The target is a bacterial oxidized purine nucleoside triphosphate hydrolase, or possibly one domain of it. Enzymes of this kind break down damaged nucleotides before they can be built into DNA.

Target sequence: MVHATLCFVIRVGASSCVLLGKKKRGFGMGKYNGIGGKLDPGESPEACIIREVHEEVGLTIPAHALRAVGEITFRFPFEPSFDHFVHVFIATQWDGDPVETAEMEPHWFACHDIPYEKMWQDDAYWLPIVLHGKTIRAEFTFAQDNETVTSWNIHDRDHVSR

The site spans a helical stretch bearing Y125, I129 and H132, a strand running from W152 to D156, and neighbouring loops, one of which carries Y116 and E117. The binder is an 84-residue miniprotein that meets this surface with two helices.

Starting binder sequence: MDERVDEFKKIIKAEGLEFFLEIVKEMLQIVIEAQIKLRKSKGKSDKKVKQMLKILEKIQYVLFMMYLQLQDMYQEFQKEKKEQ

The two are predicted to dock like this:
């Protein structure tokens, strides 16, 4: 199964904001998402996040600022090549300002006003929990359209290194 | 203490926890689907619809906390059952 990463950069404040990127090409083009991608051979999830966030939106995240908050299995029975195991992180410390790249158009959203209708449908199930400080393990299965969630499971998990 | 009475209470508790887990999961599904429908509706920019979405998000969070706690209680109960 392909391993990938997903990072949500949070600007903490009176009304905290999350950085999302509008995907400009490839899988999920046109959707808002956290920042991330597939692990390179031998790459740790933390190293992958640091690399991907810098490549896609120009931010530098120090390794100690990463908080692992979830592990999610995505299954696509009608397109099994899309199956992913995703390591989810939050970061509240970084250097730089987000910049648009060929991959992503970055936007800040208030955490209470996240555009879930413009994101993968599963995000509405688990992202609110993670933003409230919980660590999860979850599984999502998609319908024939590869967009609609048909089944889900979410569990509270202590943070577990691989 | 009567061990048969204690065992019967454990069976009833386990069945009750499993039942509540299923109910809370169904309630979560309903609340999440309602939010999806409201966000796709013609009225999604309406102030009252936005207020309802905020309420539904709070309800979703409370239901998730309940669901996670019931999962922990059920798993702990199953461990105790196996040890006896």
């Amino acid at each position: 199964m392909v391993h990938a990463t997903l990072c949500f950069v949070i600007r903490v404040g009176a009304s905290s904001c999350v950085l999302l990127g509008k995907k400009k090409r490839g899988f999920g083009m046109g959707k808002y998402n956290g920042i991330g991608g597939k692990l390179d051979p031998g790459e740790s999830p933390e190293a992958c996040i640091i690399r991907e966030v810098h490549e896609e939106v120009g931010l530098t995240i120090p390794a100690h600022a990463l908080r692992a908050v979830g592990e999610i299995t995505f299954r696509f029975p009608f397109e099994p090549s899309f199956d992913h195991f995703v390591h989810v992180f939050i970061a509240t410390q970084w250097d730089g300002d987000p910049v648009e790249t060929a991959e992503m158009e970055p936007h800040w959203f208030a955490c209470h006003d996240i555009p879930y209708e413009k994101m993968w449908q599963d995000d509405a199930y688990w992202l609110p929990i993670v933003l409230h400080g919980k660590t999860i393990r979850a599984e999502f299965t998609f319908a024939q359209d590869n967009e609609t969630v048909t089944s889900w499971n979410i569990h509270d998990r202590d943070h577990v290194s691989r | 203490m009567d061990e048969r009475v204690d065992e019967f209470k454990k069976i009833i508790k386990a069945e009750g926890l499993e039942f509540f887990l299923e109910i809370v999961k169904e309630m979560l599904q309903i609340v999440i689907e309602a939010q999806i429908k409201l966000r796709k509706s013609k009225g999604k920019s309406d102030k009252k619809v936005k207020q309802m979405l905020k309420i539904l998000e709070k309800i979703q969070y409370v239901l998730f906390m309940m669901y996670l706690q019931l999962q922990d209680m059920y798993q702990e109960f199953q461990k105790e059952k196996k040890e006896q």

Every structure and every effect on binding described here comes from computation, not from measurement.

## Mutant 1: positions 29 and 68

The mutations are Q to W at position 29, in the binder's first helix, and L to V at position 68, in its second. Q29 hydrogen-bonds to the target's Y125 and W152, while L68 rests against its H155 and D156.

The pair is expected to hurt. W29 keeps a hydrogen bond to Y125 and lies against Y125, T150 and W152, and the binder's E57 now meets the target's P128. The shorter V68 reaches only D156. The indole may be too bulky, or valine may cover the strand too poorly; the two effects cannot be separated. Neither mutation is kept.

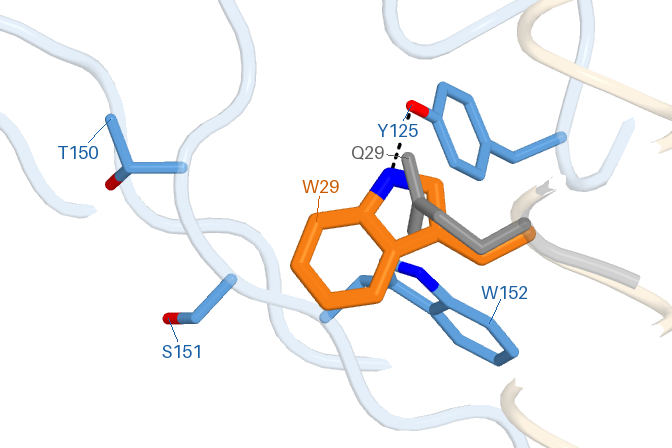
Q to W at position 29 beside the target's Y125, T150, S151 and W152, with the old side chain gray, the new one orange and target residues blue. Each close-up shows one of several predicted models, with close polar atoms joined by dashes; only those that persist from model to model count as bonds in the text.

## Mutant 2: position 25

This mutant changes K to F at position 25, in the first helix. The lysine lies along the target's W152 and hydrogen-bonds both to that residue's backbone and to N153.

The predicted effect is strongly negative, and the mutant cannot be placed on the target with any certainty. Lysine probably suits this spot because its carbon chain can cover the indole while its amine reaches the strand. A phenyl ring is rigid and cannot donate those hydrogen bonds. K25 stays.

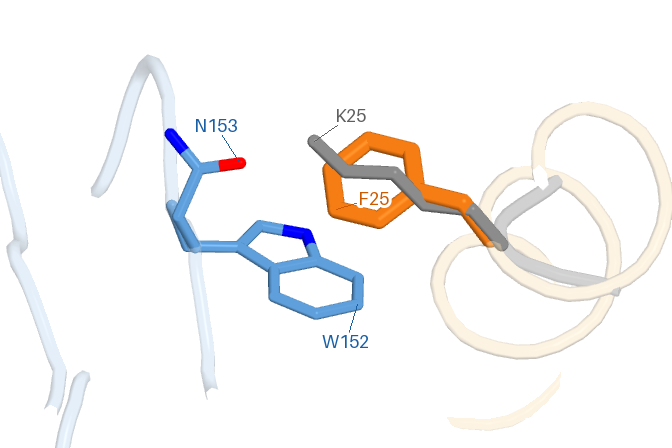
K to F at position 25, overlaid on the earlier design's pose, with the target's W152 and N153.

## Mutant 3: position 39

Late in the first helix, the mutation is R to E at position 39. The arginine leans against the target's Y116 and E117.

Reversing the charge is expected to hurt. E39 touches E117 and hydrogen-bonds to its backbone, but loses Y116 and brings two carboxylates close together. Their repulsion plausibly outweighs the contacts gained elsewhere, between the binder's K40 and the target's E117 and between the binder's Y67 and the target's I154. The arginine is retained.

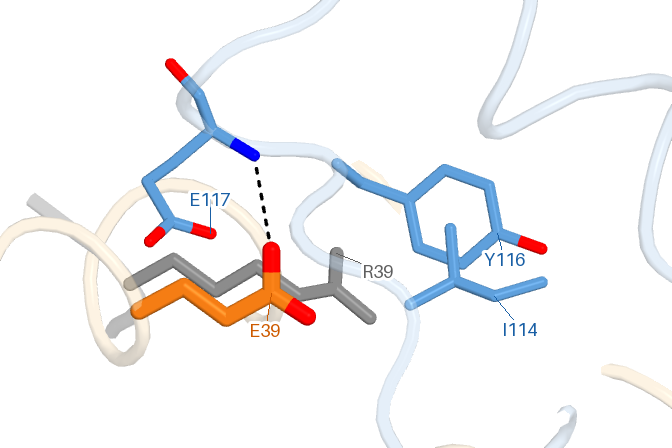
R to E at position 39, with the target's I114, Y116 and E117.

## Mutant 4: positions 7 and 54

Here the mutations are E to Q at position 7, in the first helix, and K to A at position 54, in the second. E7 has no lasting contact with the target, and K54 only grazes its H112.

The predicted effect is neutral. Neither new residue engages the target, which suggests that the brush with H112 contributes little. The mutations are not carried forward.

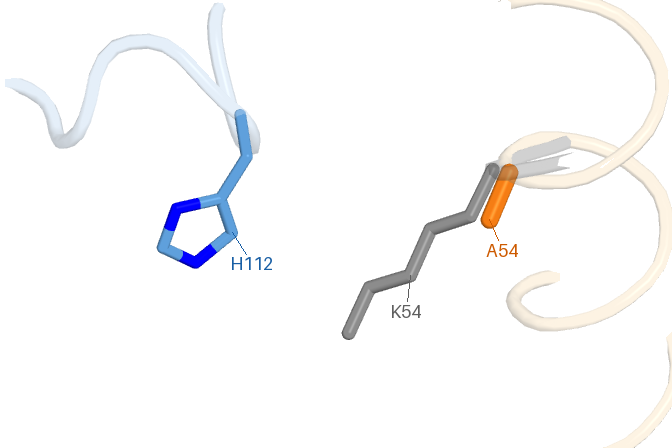
K to A at position 54, with the target's H112.

## Mutant 5: position 32

The mutation is I to P at position 32, within the first helix, where isoleucine sits against the ring of the target's Y125.

This is expected to hurt severely, and no reliable bound arrangement emerges. Proline lacks the amide hydrogen needed for helical hydrogen bonding, so it probably distorts a helix that presents several contact residues. I32 remains.

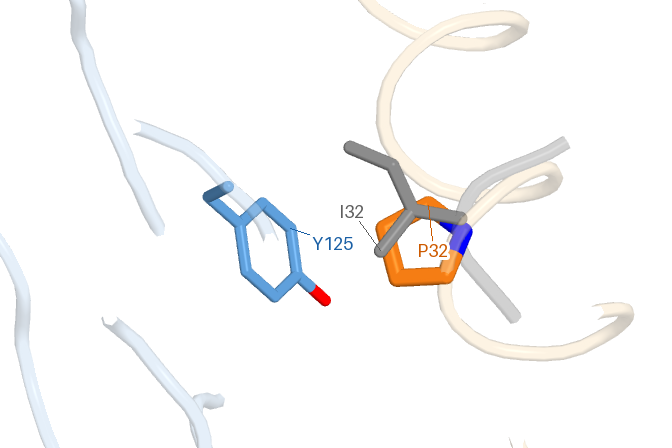
I to P at position 32, overlaid on the earlier design's pose, with the target's Y125.

## Mutant 6: position 71

In the second helix, the mutation is Q to Y at position 71. The glutamine hydrogen-bonds to the backbone of the target's I154.

The predicted effect is negative. Y71 rests against H155, and the backbone bond is gone. An exposed strand edge offers polar groups that a flexible amide can pair with, and ring contact seems a poor substitute. The binder keeps Q71.

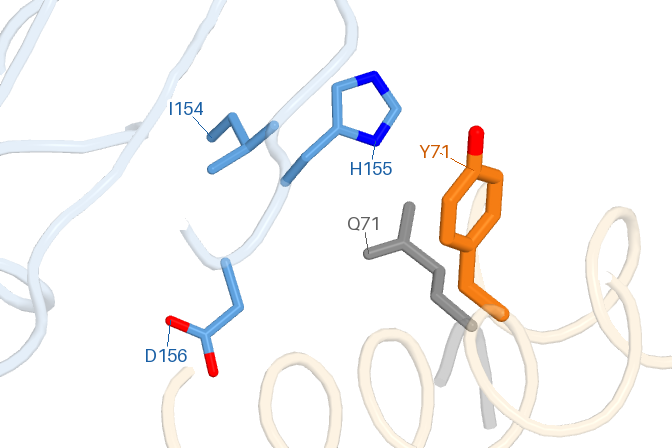
Q to Y at position 71, with the target's I154, H155 and D156.

## Mutant 7: position 29

This mutant changes Q to K at position 29, replacing the glutamine that hydrogen-bonds to the target's Y125 and W152.

The mutation is expected to help, and the mutant becomes the best design so far. K29 gives up both bonds and only skims Y125. Farther along the helix, the binder's I36 gains contact with the target's Y116 and E117, and its K40 with E117. The lysine's own contacts do not explain the gain; perhaps releasing the glutamine's bonds lets the helix settle closer to that loop.

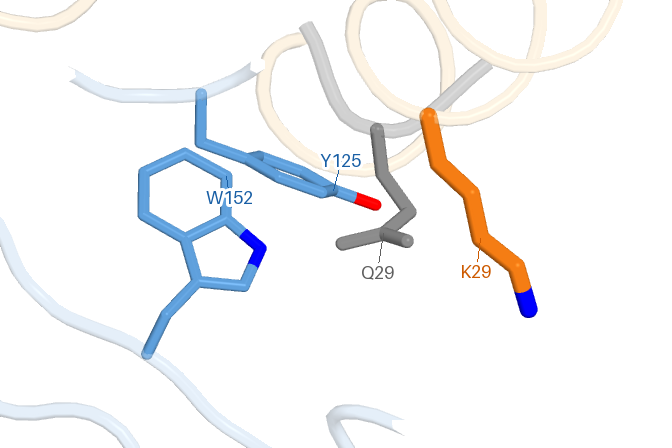
Q to K at position 29, with the target's Y125 and W152.

## Mutant 8: positions 36 and 67

The mutations are I to L at position 36, in the first helix, and Y to L at position 67, in the second. In the best design so far, I36 touches the target's Y116 and E117. Y67 lies against its W152 and I154 and hydrogen-bonds to the I154 backbone.

Together they are expected to make little difference. L36 keeps Y116 and L67 keeps W152, while their other contacts disappear. Nonpolar cover of these two aromatic residues may be enough, although opposing effects could also cancel. The pair is not adopted.

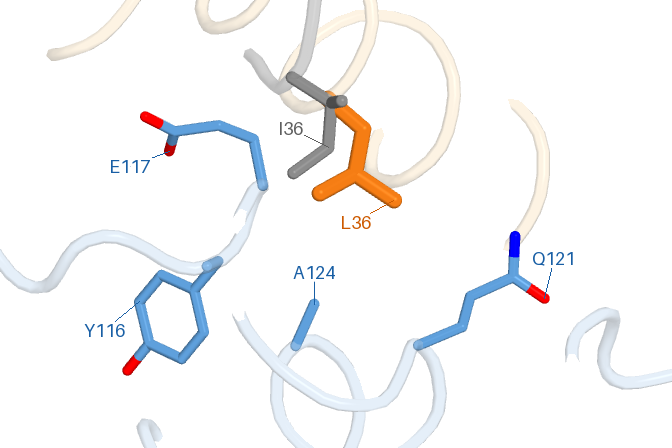
I to L at position 36, with the target's Y116, E117, Q121 and A124.

## Mutant 9: positions 36 and 68

This time I to L at position 36 is paired with L to F at position 68. I36 contacts the target's Y116 and E117, whereas L68 now makes only glancing contact with its I154, H155 and D156.

The predicted effect is positive, making this the best design so far, with both mutations added to K29. L36 again keeps Y116. F68 sits firmly against all three strand residues and also reaches the target's I129.

Nearby contacts shift too. The binder's R39 gains Y116, its F64 gains W152, and its Y67 trades I154 for a hydrogen bond to N153, while its I32 loses A124. A larger ring plausibly fills space between the target's helix and strand that leucine leaves open. F68 is never tested alone, however, so the credit belongs to the pair.

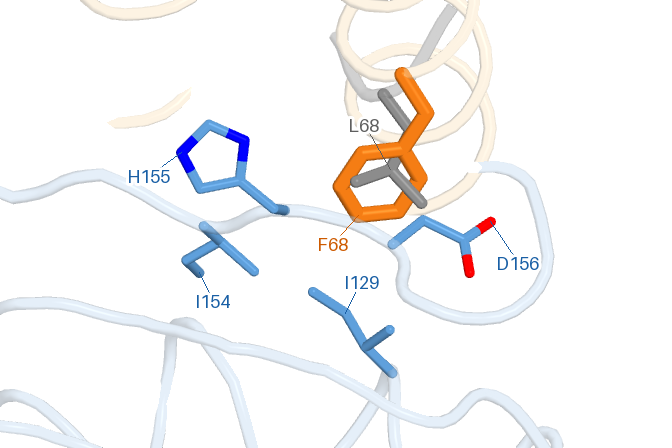
L to F at position 68, with the target's I129, I154, H155 and D156.

## Mutant 10: position 6

Near the start of the first helix, the mutation is D to K at position 6. The aspartate makes no persistent contact with the target.

No appreciable change in binding is predicted. The lysine also stays clear, presumably too far away for the reversed charge to matter. D6 stays.

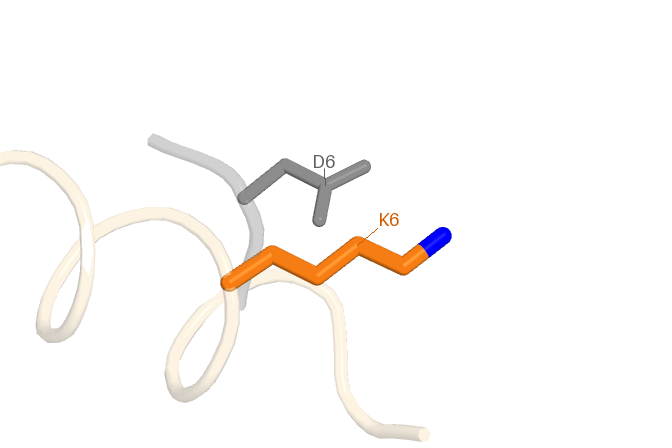
D to K at position 6, with no target residue near enough to be drawn.

## Mutant 11: position 57

The mutation is E to Q at position 57, in the second helix, where the glutamate lightly brushes the target's H112.

Removing the charge is expected neither to help nor to hurt. Q57 makes the same faint contact, suggesting that the carboxylate has no important partner here. E57 is retained.

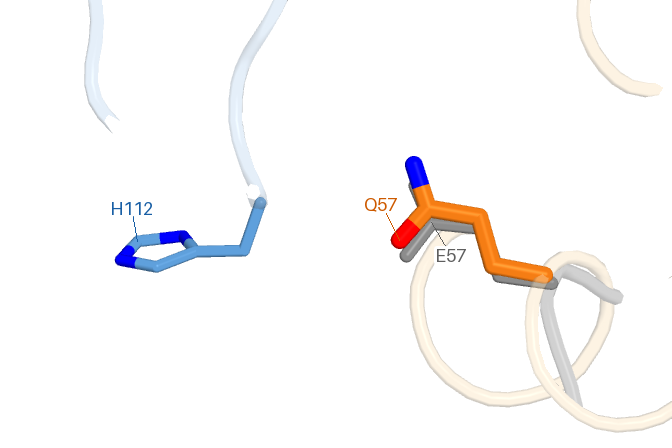
E to Q at position 57, with the target's H112.

## Mutant 12: positions 19 and 41

The mutations are F to A at position 19, in the first helix, and S to E at position 41, in the binder's loop. Neither original residue is in regular contact with the target.

The predicted effect is negligible. Both replacements also remain off the interface, which probably explains why losing a ring and adding a charge matter so little to modelled binding. Neither is kept.

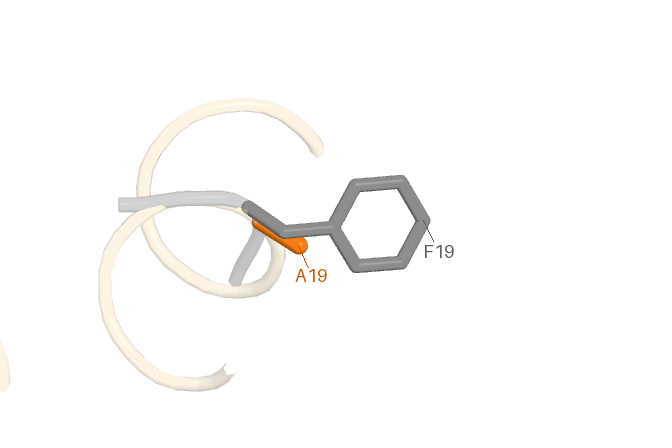
F to A at position 19, with no target residue within drawing range.

## Mutant 13: positions 39 and 57

This mutant combines R to M at position 39 with E to R at position 57. R39 now hydrogen-bonds to the backbone of the target's I114 and lies along Y116 and E117, while E57 just reaches its H112.

Binding is expected to stay about the same. M39 loses the hydrogen bond but covers P115, Y116 and E117, and R57 touches H112 only faintly. Together with mutant 3, this suggests that position 39 needs no positive charge, provided its side chain is long and not acidic. The best design so far is unchanged.

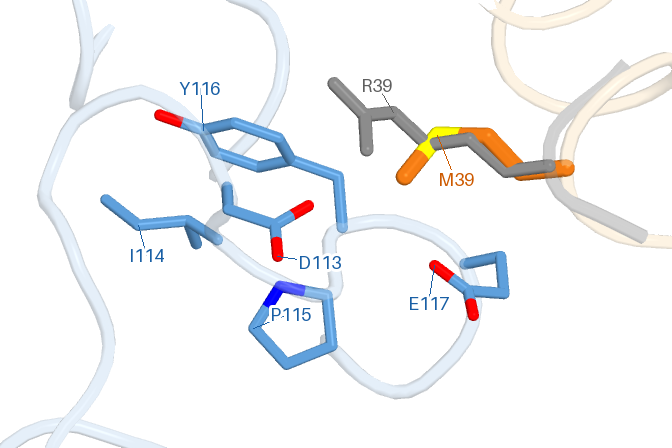
R to M at position 39, with the target's D113, I114, P115, Y116 and E117.

## Mutant 14: positions 67 and 71

The mutations are Y to F at position 67 and Q to F at position 71, a turn apart on the second helix. Y67 touches the target's W152 and hydrogen-bonds to N153. Q71 bonds to N153 and to the I154 backbone.

The predicted effect of the pair is negative. F67 keeps W152 and F71 rests on H155, but their hydrogen bonds to the strand are lost. Position 71 is the likelier cause, since a ring there is also unfavorable in mutant 6, whereas mutant 8 tolerates losing the Y67 hydroxyl. Both mutations are dropped.

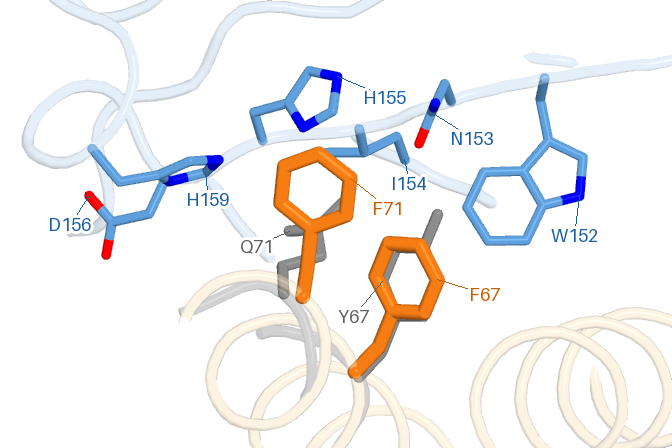
Q to F at position 71 and Y to F at position 67, with the target's strand from W152 to D156 and its H159.

## Mutant 15: position 32

The mutation is I to V at position 32, shortening the side chain that rests on the target's Y125.

The predicted effect is neutral. V32 touches both A124 and Y125, and the binder's Q60 gains a hydrogen bond to the Y125 backbone. Valine apparently supplies enough nonpolar surface while, unlike proline, preserving the helix's hydrogen bonds. I32 stays.

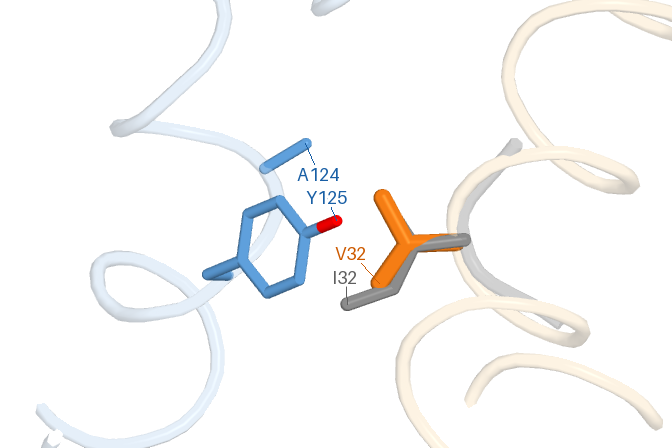
I to V at position 32, with the target's A124 and Y125.

## What the target asks of a binder

The best design overall is mutant 9, which carries Q to K at position 29, I to L at position 36 and L to F at position 68. It is predicted to bind far better than the starting design, with a confidently modelled interface.

Final binder sequence: MDERVDEFKKIIKAEGLEFFLEIVKEMLKIVIEAQLKLRKSKGKSDKKVKQMLKILEKIQYVLFMMYFQLQDMYQEFQKEKKEQ

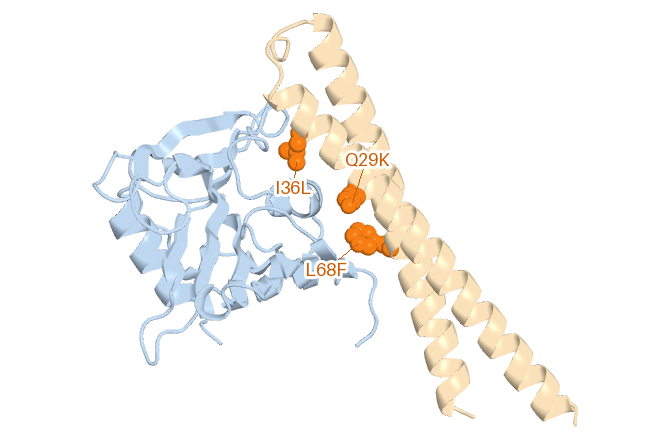
The whole final complex, with the target pale blue, the binder pale orange and the side chains that differ from the start shown as orange spheres.

The predictions favor a nonpolar centre. The binder's F64 and F68 cover the target's I129 and I154, its L28 and Y67 meet W152, and aliphatic residues at positions 32 and 36 meet Y125 and Y116. Of these, positions 28 and 64 are never varied, so their importance is inferred from contacts alone.

Along the target's strand, the predictions favor flexible side chains that hydrogen-bond to the backbone, namely the binder's K25 and Q71. Position 29 does better with lysine than glutamine, despite making fewer bonds. Facing the target's E117, a long basic or neutral residue suits position 39, and the binder's K44 adds a salt bridge. Binder positions 6, 7, 19, 41, 54 and 57 appear tolerant of the changes tried.

The predictions argue against aromatic rings at positions 25 and 71, an acid at position 39, proline at position 32, and tryptophan at position 29 combined with valine at position 68.